User: The target is phosphoribosyl-AMP cyclohydrolase, with this sequence: MSPIPDLTYNADGLIPCIVQDVDTREVLMMAWMNAESLRLTLERGETVFWSRSRQELWHKGATSGNTQTLVNLRYDCDADTVLALVHPAGPACHTGERTCFYRSFDQGVSPAEIG

The starting minibinder is: SQADENFAPDQEAYRDTIALGHLSPADEAEFARFRDDFRAYLRGERPDISPDDMVRRLHRFAKLMRRAANGGQPDAANQ

Every structure and effect discussed here is computed rather than measured. What happens with phenylalanine in place of the binder's Leu42?

Advisor: It is predicted to weaken binding greatly. Leu42, on the second helix, rests against the target's Leu28, and with phenylalanine the binder has no reliable placement. The rigid ring may fit poorly where the smaller leucine sits, though there are no new contacts to confirm that. The starting sequence remains the working design.

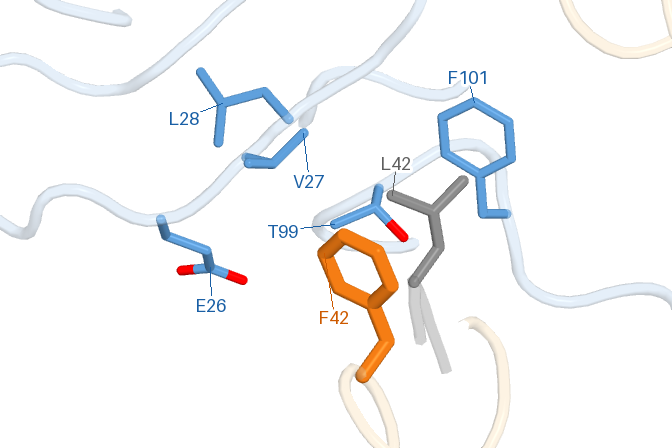
Phenylalanine (orange) replaces the binder's Leu42 (gray), with target residues including Val27, Leu28 and Phe101 in blue. These views use one predicted model apiece and draw its polar contacts as dashes; the text counts only contacts that most of the models share.

User: What about valine in place of Ala3?

Advisor: Predicted binding is about the same. Ala3, early in the first helix, has no lasting contact with the target, and valine only grazes the target's Trp58. The binder also shifts, bringing its Asp75 near the similarly charged Asp80 of the target. The mutation is not kept.

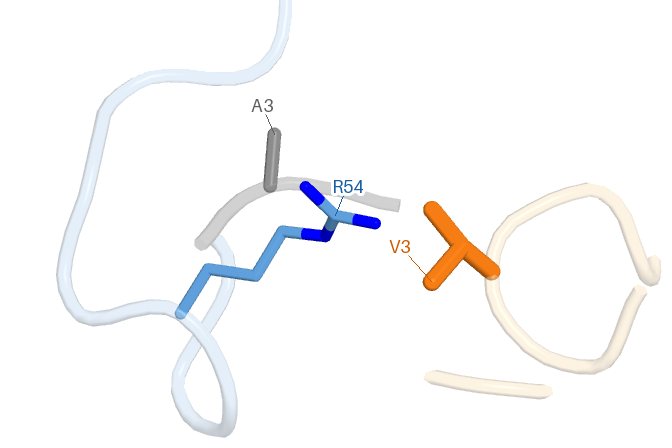
Valine replaces Ala3 near the target's Arg54, with the old binder laid onto the new pose.

User: And asparagine in place of His59?

Advisor: This is predicted to weaken binding. His59, on the third helix, hydrogen-bonds to the target's Asp76 and lies against both Asp76 and Thr81. Asparagine hydrogen-bonds to both but loses the packing, and as the pose shifts, the binder's Met65 leaves the target's Met30. The polar contacts apparently do not make up for the ring's close fit, so histidine stays.

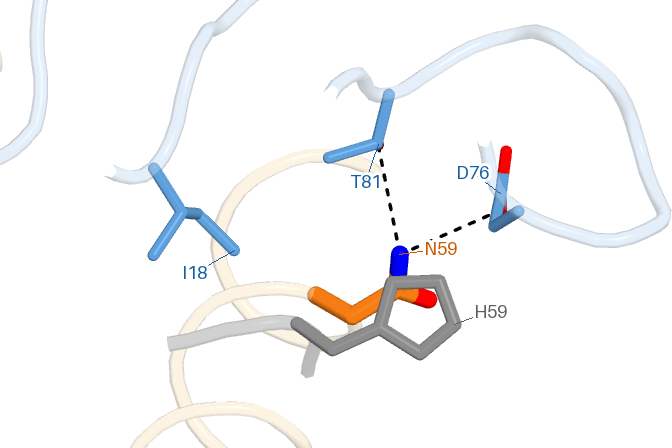
Asparagine replaces His59 beside the target's Ile18, Asp76 and Thr81.

User: How does phenylalanine in place of Tyr41 fare?

Advisor: Binding is predicted to weaken sharply. Tyr41, on the second helix, hydrogen-bonds to the target's Glu26 and the backbone of Val27, while also leaning on Val27. Phenylalanine keeps the ring but lacks the hydroxyl, and no dependable pose emerges. That suggests the hydroxyl's hydrogen bonds help anchor the binder. Tyrosine is retained.

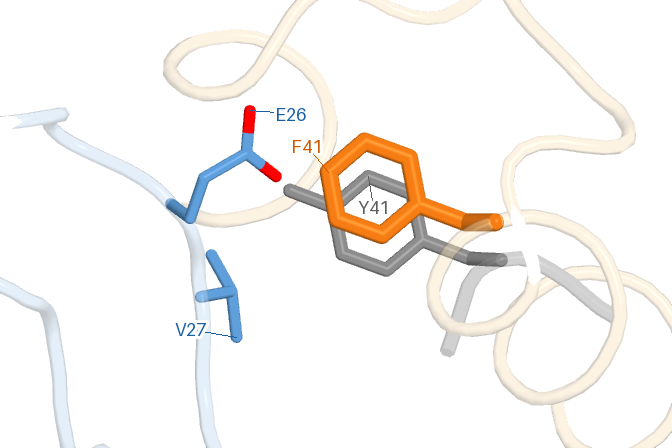
Phenylalanine replaces Tyr41 next to the target's Glu26 and Val27.

User: What does methionine in place of Ala8 do?

Advisor: It leaves predicted binding essentially unchanged. The pose moves, but neither residue at this first-helix position makes steady contact with the target, so the longer side chain seems to have nothing to engage. The working design keeps alanine.

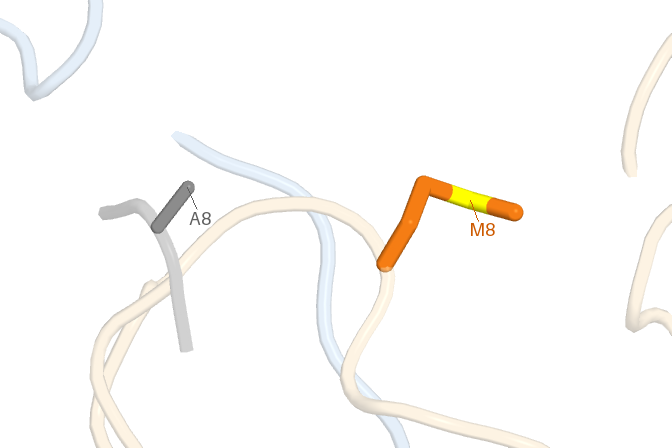
Methionine replaces Ala8, with the old binder overlaid on the new pose and no target residue close enough to draw.

User: And serine in place of Asn6?

Advisor: No real change in binding is predicted. The binder settles differently, but neither the asparagine nor the shorter serine holds on to the target from this spot on the first helix. Asn6 stays.

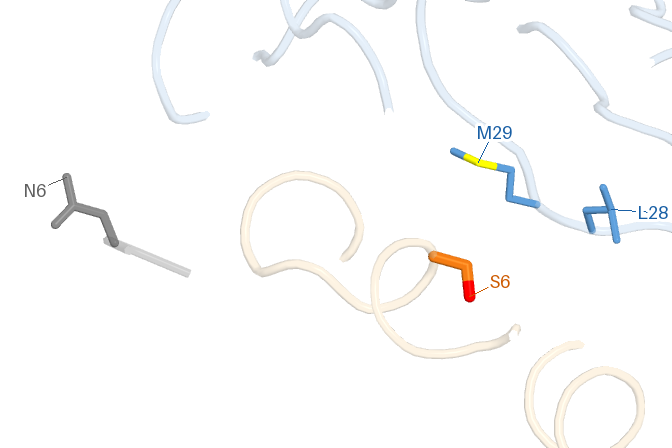
Serine replaces Asn6 near the target's Leu28 and Met29, with the old binder superimposed on the new pose.

User: What about leucine in place of Ala19?

Advisor: This variant is predicted to bind about as well as the working design. Neither side chain engages the target from this first-helix position. A shift in pose brings the binder's Leu42 against the target's Phe101, and the binder's Asp75 near the target's Asp80. The added packing and the like charges may offset each other, or both may matter little. Alanine remains.

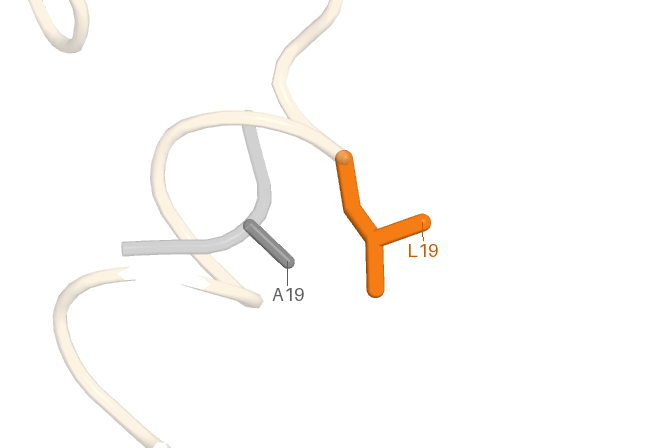
Leucine replaces Ala19, with the old binder laid onto the new pose and no target residue near enough to show.

User: What happens with valine in place of Phe38?

Advisor: The mutation is predicted to weaken binding severely. Phe38 extends from the second helix onto the target's Val27 and Met29, and with valine the binder cannot be placed with confidence. Valine is also hydrophobic, but it is probably too short to cover that patch, and its branching near the backbone suits helices less well. Phenylalanine stays.

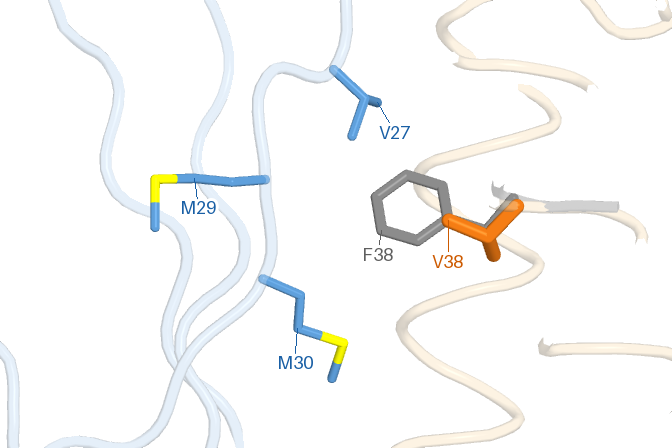
Valine replaces Phe38 by the target's Val27, Met29 and Met30.

User: And glutamine in place of Asp10?

Advisor: It is predicted to strengthen binding greatly. Asp10, on the first helix, has no stable target contact, and glutamine only brushes the target's Met30. The pose shifts, however: the binder's Gln2 now lies against and hydrogen-bonds to the target's Asn66, and the binder's Asn6 bonds to the backbone of the target's Leu28. The binder's Met65 loses its contact with Met30.

A plausible reading is that removing a negative charge beside a nonpolar methionine lets the first helix settle onto the target. This variant becomes the working design.

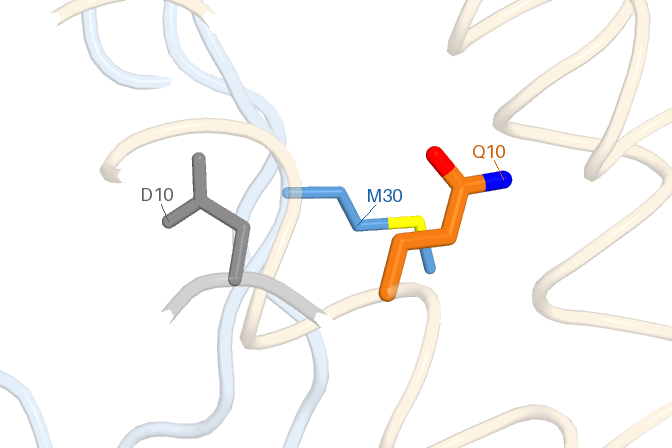
Glutamine replaces Asp10 near the target's Met30, with the old binder overlaid on the new pose.

User: What about leucine in place of that Gln10?

Advisor: Binding is again predicted to strengthen by a large margin. Leucine packs against the target's Met30, which glutamine only skims, although the binder's Met65 loses contact with the target's Pro16. A hydrophobic side chain probably suits methionine better than an amide, which gives up bonds to water when buried. The working design now carries Leu10.

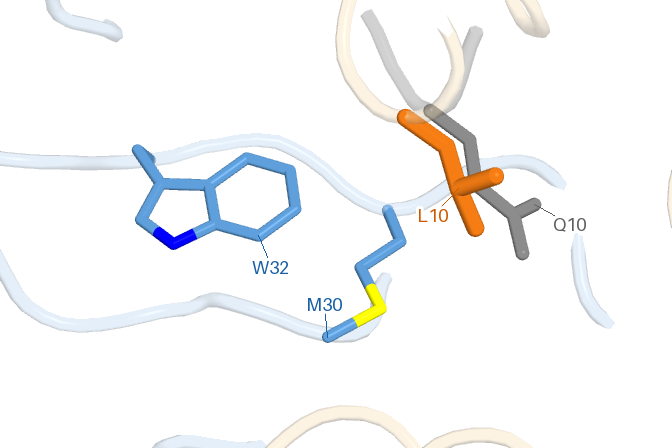
Leucine replaces Gln10 beside the target's Met30 and Trp32.

User: How does alanine in place of Leu10 compare?

Advisor: It is predicted to weaken binding a great deal. Alanine scarcely reaches the target's Met30. New contacts from the binder's Pro9 to the target's Met29, and from the binder's Met65 to Met30, do not compensate. The position seems to need bulk as well as nonpolar character, so leucine stays.

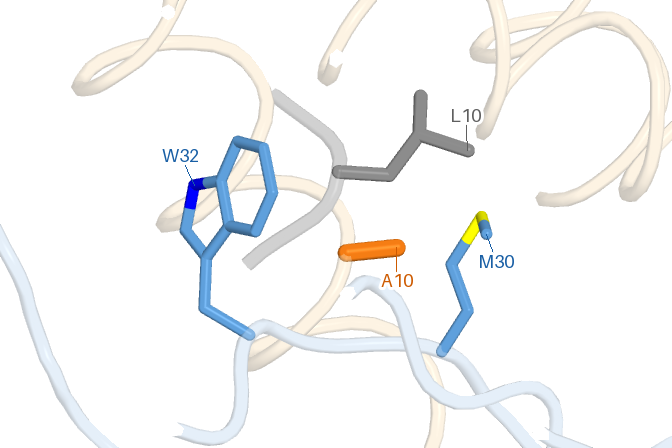
Alanine replaces Leu10 near the target's Met30 and Trp32.

User: And phenylalanine in place of Leu10?

Advisor: Predicted binding holds about level. Phenylalanine also rests on the target's Met30, and the two residues form a hydrogen bond between their backbones. The binder's Met65 gains contact with Met30 as its Phe61 loses it, and its Lys63 settles against the target's Asp80. Either large hydrophobic residue appears to serve, and the working design keeps leucine.

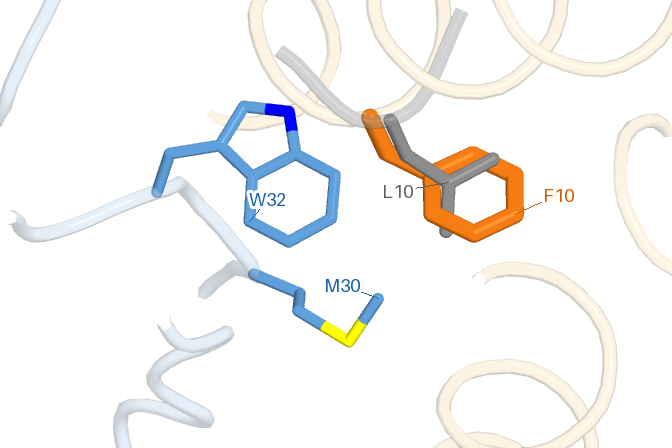
Phenylalanine replaces Leu10 alongside the target's Met30 and Trp32.

User: What does tyrosine in place of Leu58 do?

Advisor: A large weakening of binding is predicted. Leu58, on the third helix, sits against the target's Ile18 and Met30. Tyrosine keeps those partners, also reaches the target's Pro16 and Cys17, and hydrogen-bonds to the Cys17 backbone, while the binder's Phe61 comes off Met30. The added contacts alone do not explain the loss, but the larger, more polar side chain may crowd a site that leucine already fills. Leu58 is retained.

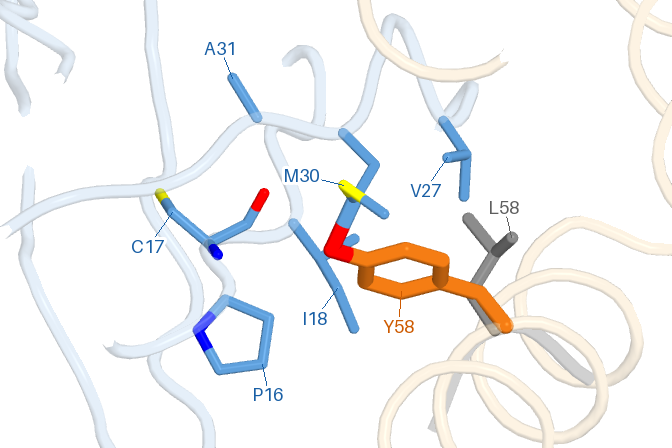
Tyrosine replaces Leu58 among target residues including Pro16, Cys17, Ile18 and Met30.

User: What about lysine in place of Glu5?

Advisor: Little difference in binding is predicted. In the working design, Glu5 on the first helix lies against the target's Trp58 and forms a salt bridge with its Lys60. Lysine does neither. The binder also loses the packing of Gln2 on the target's Asn66 and the hydrogen bond from Asn6 to Lys60, while its Met65 and Arg66 gain contact with the target's Pro16 and Thr8, respectively. The salt bridge thus looks dispensable, but the mutation brings no gain and is not kept.

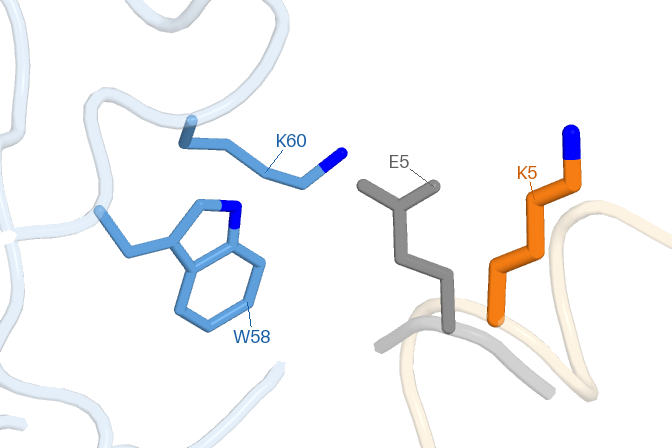
Lysine replaces Glu5 near the target's Trp58 and Lys60.

User: And arginine in place of His59?

Advisor: Binding is predicted to stay much the same. Arginine gives up histidine's contact with the target's Thr81 but still lies against Asp76, and it forms salt bridges with the target's Asp76 and Asp78. The binder's Met65 also regains the target's Pro16 and Met30. Histidine and arginine both pack against Asp76 whereas asparagine does not, which may be why only asparagine falls short. His59 stays.

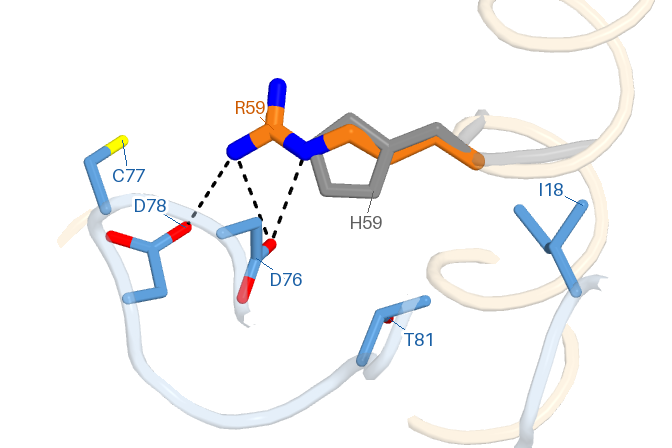
Arginine replaces His59 beside target residues including Asp76, Asp78 and Thr81.

User: How does glycine in place of Ala62 fare?

Advisor: It has no appreciable effect on predicted binding. Ala62, on the third helix, sets its methyl group against the target's Pro16, while glycine makes only glancing contact with Pro16 and the target's Met30. That small piece of packing seems to contribute little. The working design is unchanged.

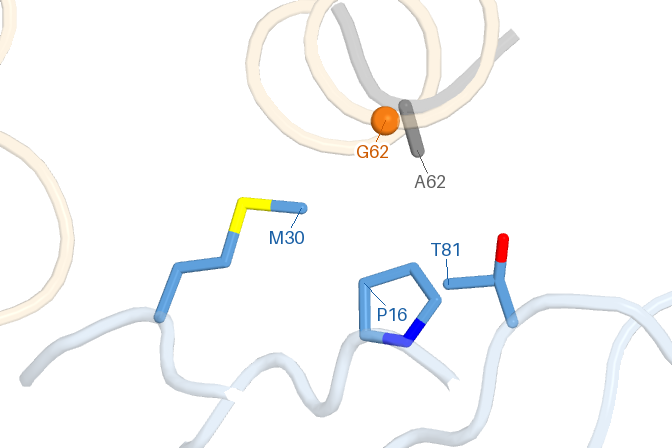
Glycine replaces Ala62 near the target's Pro16, Met30 and Thr81.

User: What happens with glutamine in place of Met65?

Advisor: The variant is expected to bind about equally well. Met65, on the third helix, rests on the target's Trp32. Glutamine only lightly touches the target's Asn10, Trp32 and Arg52, but the binder's Phe61 now meets Trp32 and may cover for the lost packing. Methionine remains.

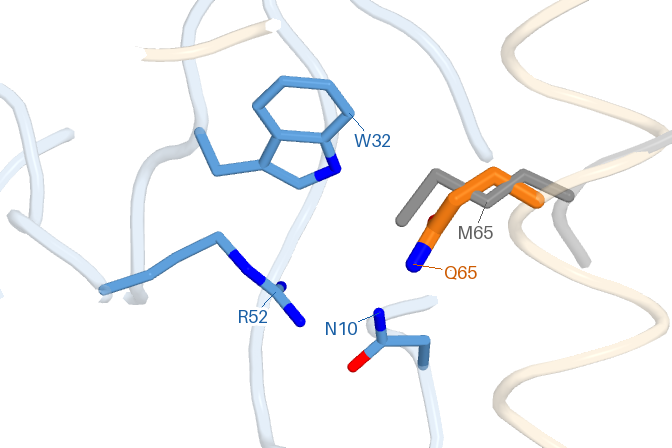
Glutamine replaces Met65 by the target's Asn10, Trp32 and Arg52.

User: And tyrosine in place of Lys63?

Advisor: Predicted binding hardly moves. Lys63, on the third helix, forms salt bridges with the target's Asp76, Asp78 and Asp80, whereas tyrosine finds no steady partner. The binder's Arg66 trades its contacts with the target's Thr8 and Asn10 for a hydrogen bond to Thr81, and the binder's Met65 reaches the target's Pro16. Surface salt bridges often yield little because water competes for the charges, which may apply here. Lysine stays.

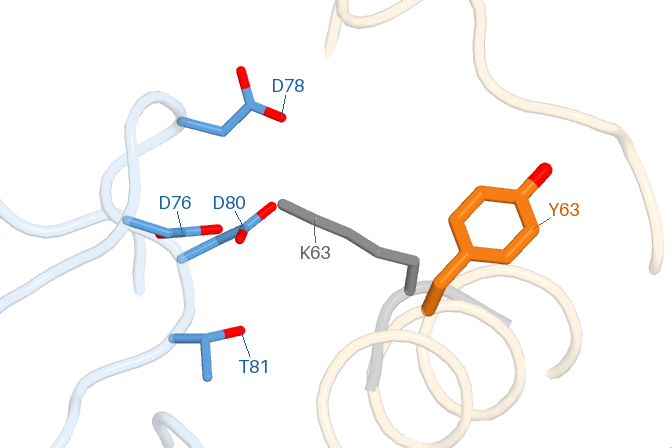
Tyrosine replaces Lys63 near the target's Asp76, Asp78, Asp80 and Thr81.

User: What about phenylalanine in place of Ala13?

Advisor: This mutation is predicted to weaken binding. Ala13, on the first helix, fits against the target's Trp32, and phenylalanine spreads across the target's Met30, Ala31 and Trp32. Although it touches more, the ring may be too bulky for a place where the helix runs close to the target. Alanine is kept.

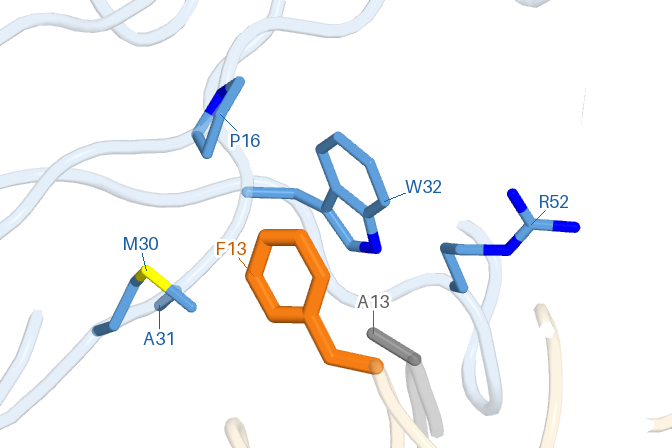
Phenylalanine replaces Ala13 among target residues including Met30, Ala31 and Trp32.

User: Which design comes out best overall?

Advisor: The working design with leucine in place of the original Asp10, its only difference from the start. It is predicted to bind far more strongly than the starting design, with a confidently modelled interface, and several variants of it rank about level. Its sequence is: SQADENFAPLQEAYRDTIALGHLSPADEAEFARFRDDFRAYLRGERPDISPDDMVRRLHRFAKLMRRAANGGQPDAANQ

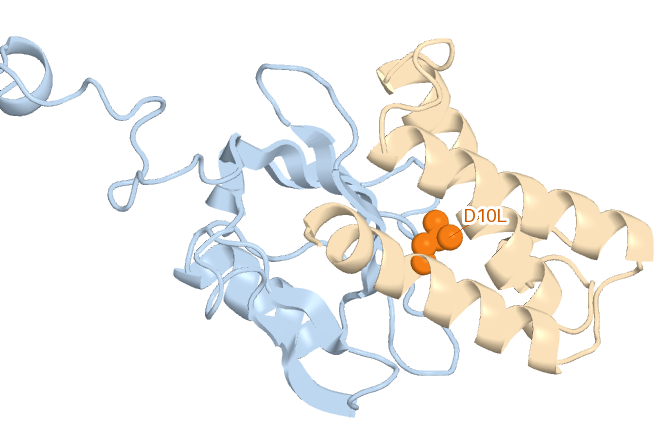
The whole final complex is shown with the target pale blue, the binder pale orange and the changed side chain, Leu10, as orange spheres.

User: What does this target want from a binder?

Advisor: The predictions favor well-fitted hydrophobic contact along the target's stretch from Val27 to Trp32 and at its Ile18. Binder position 10 does best with a large nonpolar side chain, leucine or phenylalanine, against the target's Met30. On the second helix, they favor Phe38 over the target's Val27 and Met29, Leu42 against its Leu28, and Tyr41 with a hydroxyl for its Glu26 and the Val27 backbone. On the third, they favor Leu58 against the target's Ile18 and Met30, and histidine or arginine at 59 against its Asp76.

The binder residues to avoid, on these predictions, are aspartate, glutamine or alanine at 10, valine at 38, phenylalanine at 41, asparagine at 59, and bulky aromatic rings at 13, 42 and 58. The salt bridges from binder positions 5 and 63 and the packing from 62 and 65 can each be given up with little predicted effect. A side chain whose size and polarity match its site appears to matter more than one that simply touches more of the target.